Nanobody design against a MIP18 family-like protein

The target is the MIP18 family-like domain-containing protein from a Rickettsiales bacterium: MIDAQLNATLDDITDHQETRLEYINHITEKLKTCYDPEISTDIYTLGLIYDVKVTEARHVFVLQTLTSAFCPAVDDIVNGVKMAVESIPGLKCTVRVTMTPMWTRDMIDPEIRELMGL

The starting nanobody, numbered sequentially along its chain, is: QVQLQESGGGLVQAGESLRLSCAASGGTSSTQIYGWFRQAPGKEREFVASISWSGLKIYAMDFVKGRFTISRDNSKNTLYLQMNSLKPEDTAVYYCAAARLRGIGGVGRALVYWGQGTQVTVSS

All structures and outcomes here are computed predictions, untested by experiment.

Does the binder bind the target better with Gly105Arg and Val112Thr? Yes, it is predicted to bind better. In CDR3, position 105 makes no lasting contact either way, and position 112 still only grazes target Phe70. Binder Leu56 loses target Val97. The contacts do not explain the gain, but this candidate becomes the parent sequence.

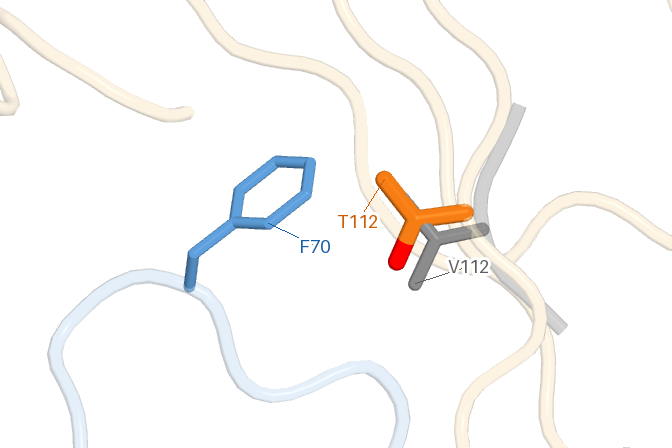
Val112Thr is shown beside target Phe70, with the old side chain gray, the new one orange and the target blue. Throughout, dashed lines are the polar contacts of just the one model drawn; the text follows the consensus of the predictions, so the two can differ.

Do Trp53Arg and Lys57Tyr help, hurt, or make no difference? They help in the model. CDR2 position 53 keeps its backbone hydrogen bond to target Asp75. Where Lys57 has no steady partner, Tyr57 lies against target Val74, Asp75, Val78 and Val97, and its ring plausibly suits this valine-rich patch. The binder shifts, bringing its Tyr59 onto target Ala69 and Met99. Both changes join the parent sequence.

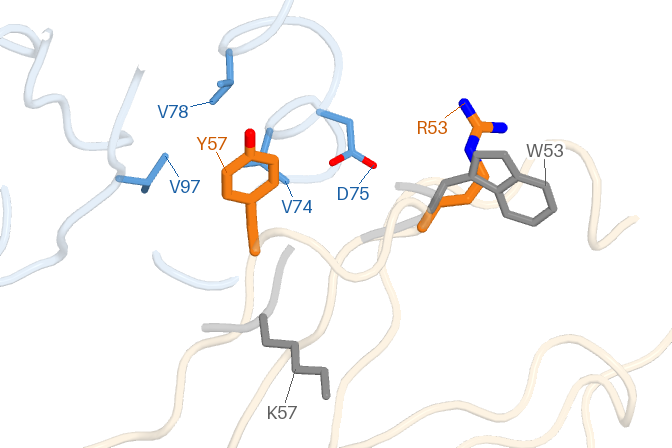
Lys57Tyr and Trp53Arg appear with target Val74, Asp75, Val78 and Val97.

Would a candidate with Ile33Phe and Tyr59Phe be a stronger or a weaker binder? Much weaker, the prediction suggests. In CDR1, Phe33 keeps isoleucine's contacts with target Phe70, Cys71 and Pro72 and adds Val74, while Phe59 adds target Leu66 and Val97. However, binder Gln32 and Ala97 lose target Pro72 and Phe70 respectively, so the new rings may disturb the fit around that loop.

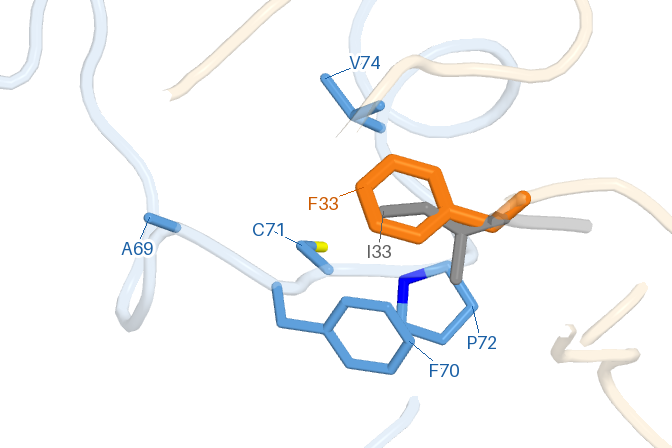
Ile33Phe appears with target Phe70, Cys71, Pro72 and Val74.

Would the binder bind better or worse after Ser52Gln and Gly106Ser? Far worse, as modelled. Gln52 trades serine's hydrogen bond to target Asp75 for contact with Val74, and binder Arg53 and Ser54 lose their backbone bonds to Asp75. The longer side chain probably disrupts this CDR2 network. Position 106 also loses a faint contact with target Pro37.

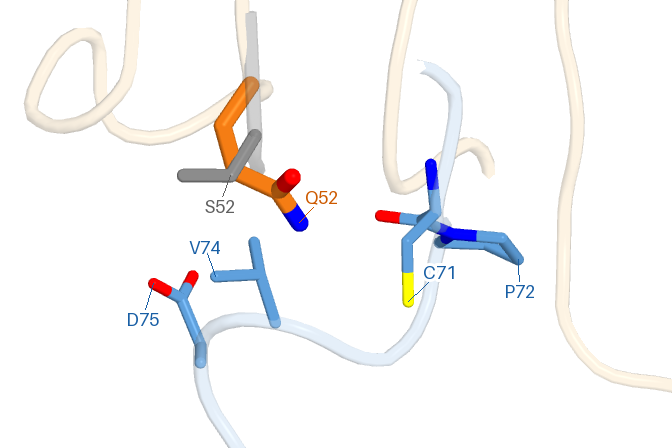
Ser52Gln is drawn with target Val74 and Asp75.

Assuming a candidate with Ile33Ser, Tyr57Arg and Gly106Leu were built, would it beat the parent sequence? Probably not; it is predicted to fall far short. No reliable binding arrangement emerges, so the new contacts are unknown. Removing hydrophobic cover from both the target's Phe70 loop and its valine patch is a plausible cause.

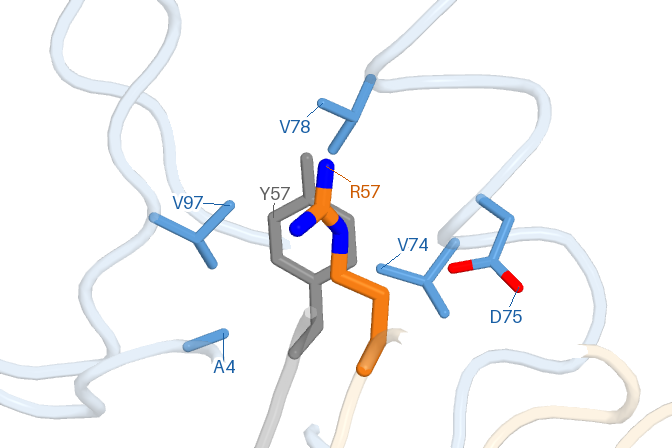
Tyr57Arg is drawn with target Val74, Asp75, Val78 and Val97.

Does the binder bind better with Gln32Arg and Tyr57Ile? No, predicted binding is about the same. In CDR1, Arg32 keeps the contact with target Pro72 and adds a salt bridge to Asp76. Ile57 leaves the valine patch, but binder Leu56 and Ile58 pick up target Val74 and Val97. These gains may offset the missing ring, and the parent sequence stays.

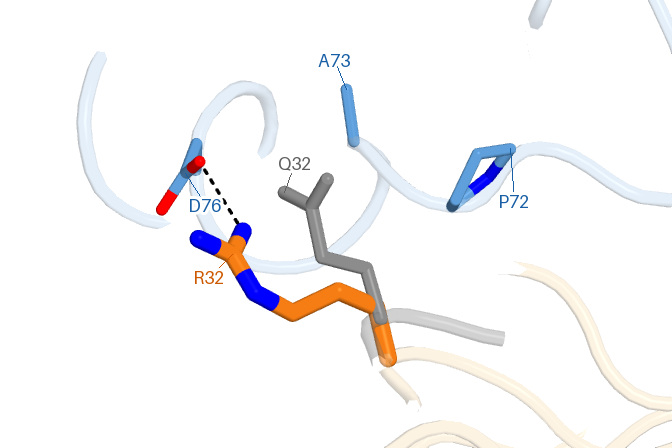
Gln32Arg appears with target Pro72, Ala73 and Asp76.

Are Gly35Ser and Tyr59Gly helpful, harmful, or neutral? Very harmful, by prediction. Ser35 meets target Phe70 more fully than glycine does, but binder Phe47 and Ser50 lose that ring. Gly59 gives up target Ala69 and Met99, and binder Arg53 loses its bond to target Asp75. Crowding near Phe70 or the missing tyrosine could be responsible.

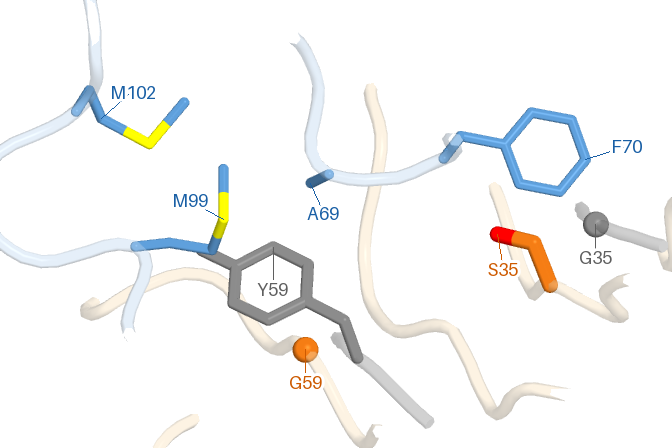
Tyr59Gly and Gly35Ser appear with target Ala69, Phe70 and Met99.

Would a candidate with Arg100Asp and Gly108Leu be stronger or weaker? Weaker, the model suggests. In CDR3, position 100 still only brushes target Pro72, while Leu108 replaces glycine's backbone hydrogen bond to target Pro37 with packing. The cost may come from that lost bond or from adding negative charge near an acidic target surface.

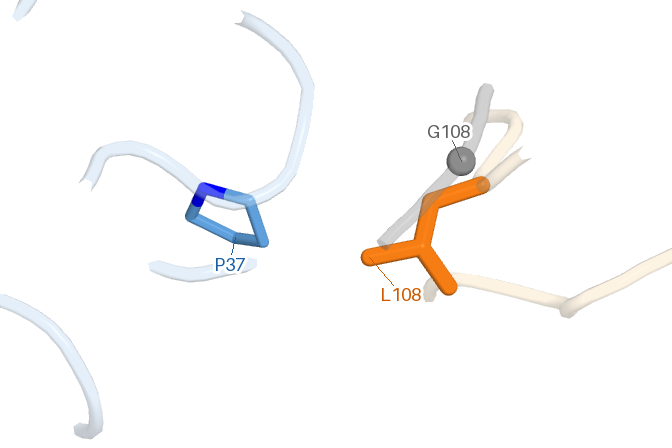
Gly108Leu is shown beside target Pro37.

Would binding be better or worse after Ser50Lys and Tyr59Lys? Far worse, according to the model, which cannot place the binder with confidence. In the parent sequence, Ser50 hydrogen-bonds to the backbone of target Ala69 and touches Phe70, while Tyr59 covers target Ala69 and Met99. Two lysines together may be poorly tolerated on this largely nonpolar surface.

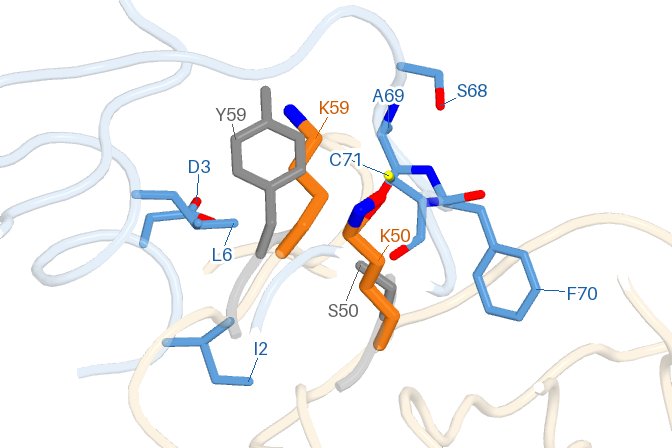
Ser50Lys and Tyr59Lys appear with target Leu6, Ala69 and Phe70.

If a candidate with Ser52Lys and Gly106Phe were built, would it beat the parent sequence? Probably not; it is expected to fall far short. Lys52 replaces serine's hydrogen bond to target Asp75 with a salt bridge, but the binder shifts and its Arg53 and Ser54 lose their backbone bonds there. Phe106 makes no stable contact. As with glutamine, length at position 52 seems to be the problem, even with a complementary charge.

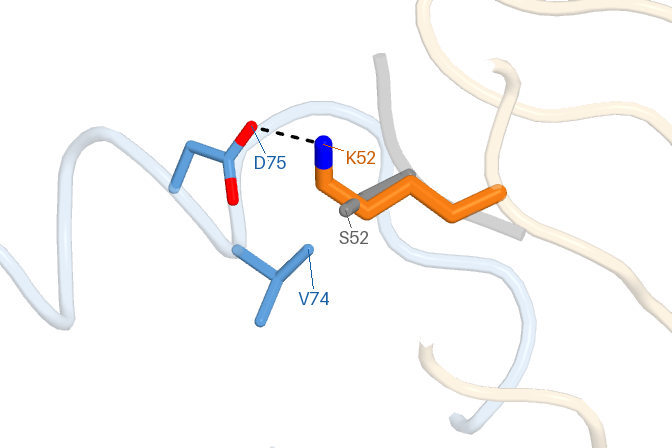
Ser52Lys is drawn with target Val74 and Asp75.

Does the binder bind better with Ser52Thr and Tyr57Leu? No, it is predicted to bind about equally, so the parent sequence stays. Thr52 keeps the hydrogen bond to target Asp75 and also touches Val74, suggesting that a small hydroxyl side chain fits here. Leu57 loses the valine patch, but binder Ile58 reaches target Val74 and Met99, perhaps compensating.

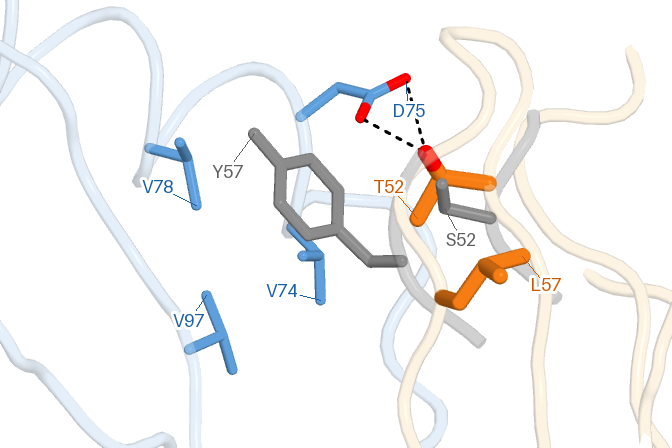
Ser52Thr and Tyr57Leu appear with target Val74, Asp75, Val78 and Val97.

Do Arg53Asp and Tyr59Arg help, hurt, or change nothing? They hurt predicted binding badly. Asp53 loses the backbone bond to target Asp75, possibly because the two acids repel. Arg59 keeps target Ala69 and Met99 and adds Leu6 and Val97, but placing a charge among these nonpolar groups may be costly.

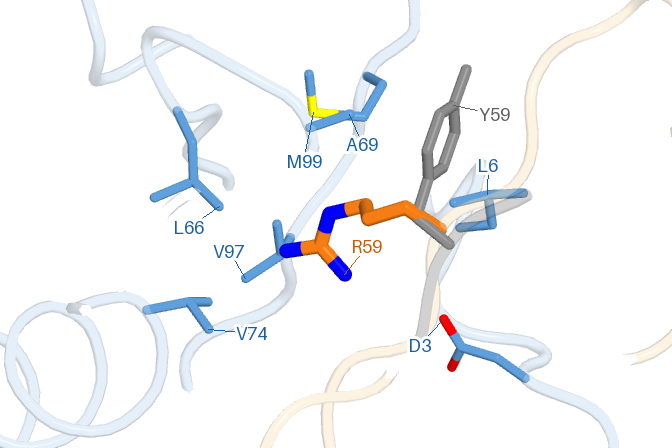
Tyr59Arg is shown with target Leu6, Ala69, Val97 and Met99.

Would a candidate with Tyr59Met, Gly108Glu and Arg109Gln be stronger or weaker? Neither; it seems equivalent in the model and is not kept. Met59 holds target Met99 and exchanges Ala69 for Val97, a plausible hydrophobic substitute for tyrosine. Glu108 rests against target Pro37 without glycine's backbone bond, so that bond appears dispensable. Position 109 still only skims target Glu38.

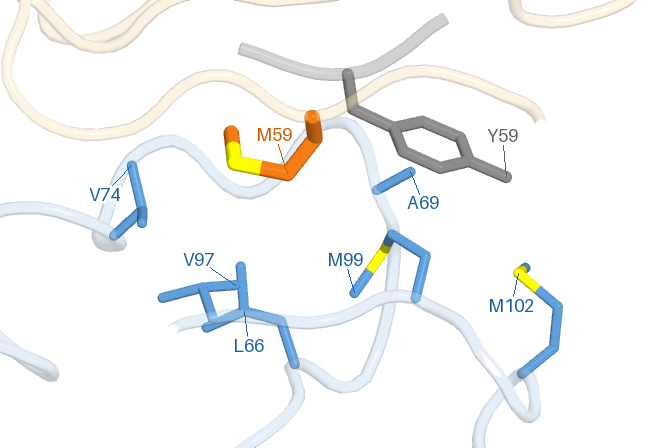
Tyr59Met is shown with target Ala69, Val97 and Met99.

Would the binder bind better or worse after Gln32Thr, Ser50Gln and Thr112Arg? Worse, the prediction indicates. Thr32 swaps packing against target Pro72 for a hydrogen bond to its backbone, Gln50 moves serine's hydrogen bond from target Ala69 to Phe70, and Arg112 makes only glancing contact. Binder Tyr59 leaves target Ala69 and bonds to the backbone of Met99 and Thr100, while binder Leu101 loses target Pro37 and Glu38. The lost packing may outweigh the new bonds.

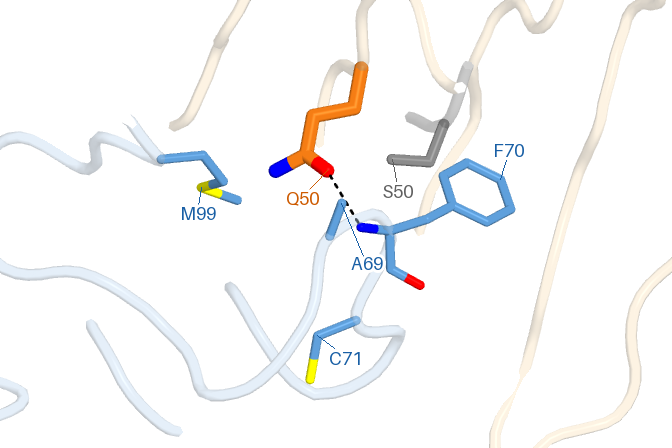
Ser50Gln appears with target Ala69, Phe70 and Cys71.

Assuming a candidate with Ser54Lys, Tyr57Arg and Gly106Asn were built, would it outdo the parent sequence? Probably not; its predicted binding is far worse, with no dependable structure for the complex. The changes remove the Ser54 hydroxyl that bonds to target Asp75 and the ring covering the valine patch, and either loss could matter.

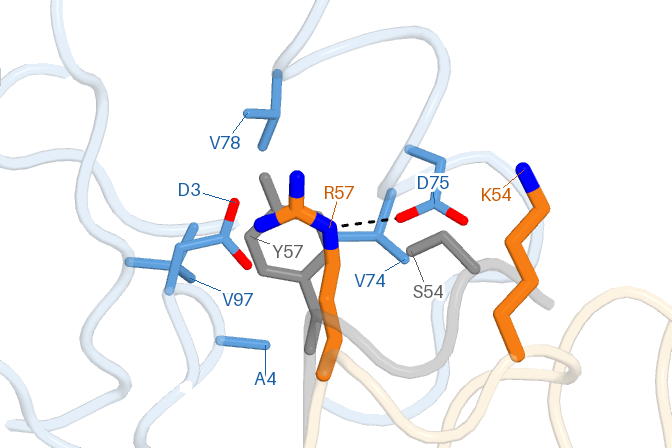
Tyr57Arg and Ser54Lys appear with target Val74, Asp75, Val78 and Val97.

Does the binder bind better with Thr31Leu, Ser50Arg and Gly108Ile? Yes, it is predicted to. Position 31 in CDR1 has no steady contact before or after. Arg50 preserves serine's bond to the backbone of target Ala69 and its contact with Phe70, while Ile108 trades the backbone bond to target Pro37 for packing. The larger side chains may fill the interface better, though no single change can be credited. All three enter the parent sequence.

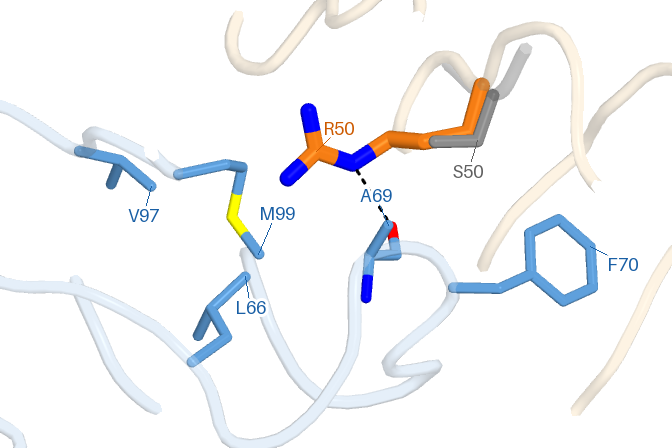
Ser50Arg is drawn with target Ala69, Phe70 and Met99.

Are Tyr57Lys and Ile108Gly helpful, harmful, or neutral? Very harmful to modelled binding. Lys57 touches target Val74 and Val78 but lacks tyrosine's contacts with Asp75 and Val97. Gly108 regains the backbone bond to target Pro37 while surrendering isoleucine's packing. Reduced hydrophobic cover at either site could explain the drop.

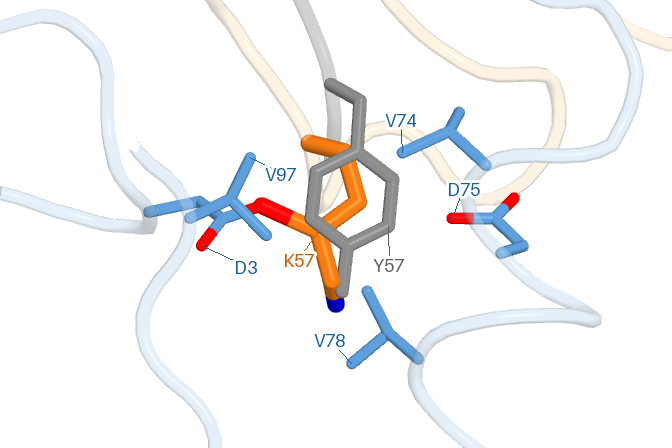
Tyr57Lys is shown with target Val74, Asp75, Val78 and Val97.

The best design overall carries Thr31Leu, Ser50Arg, Trp53Arg, Lys57Tyr, Gly105Arg, Gly108Ile and Val112Thr. Its interface is modelled with confidence, and it is predicted to bind far better than the starting nanobody: QVQLQESGGGLVQAGESLRLSCAASGGTSSLQIYGWFRQAPGKEREFVARISRSGLYIYAMDFVKGRFTISRDNSKNTLYLQMNSLKPEDTAVYYCAAARLRGIRGVIRALTYWGQGTQVTVSS

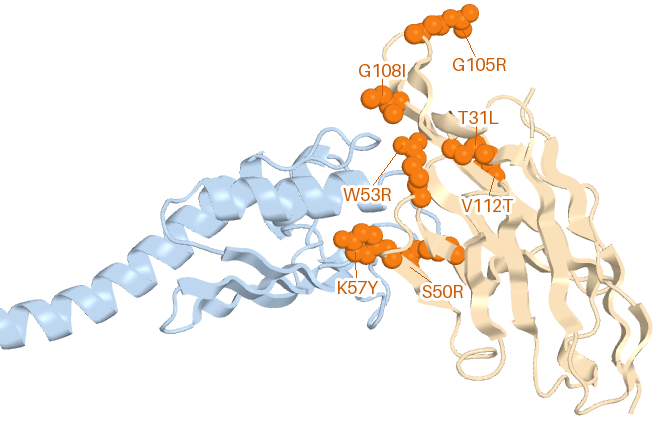
The final complex shows the target in pale blue and the binder in pale orange, with changed side chains as orange spheres.

The predictions favor a binder that holds target Asp75 through small hydroxyl side chains at positions 52 and 54 and the backbone of 53 and 54. They favor tyrosine at 57 over the target's valine patch, although isoleucine or leucine breaks even alongside other changes, and tyrosine or perhaps methionine at 59 against target Met99. Binder Ile33, Phe37, Phe47, Ala97, Ala99 and Leu101 give the target's Phe70 to Pro72 stretch a nonpolar seat. Arginine or serine at 50 bonds to the backbone of target Ala69, and binder Ile108 covers target Pro37.

The predictions disfavor candidates with long side chains at 52, an acid at 53, positive charge at 54, 57 or 59, glycine at 59, or phenylalanine or serine at 33, though each of these is seen only together with other changes. An extra contact or salt bridge seems to be worth little if it disturbs the hydrogen bonds around target Asp75 or the packing around Phe70.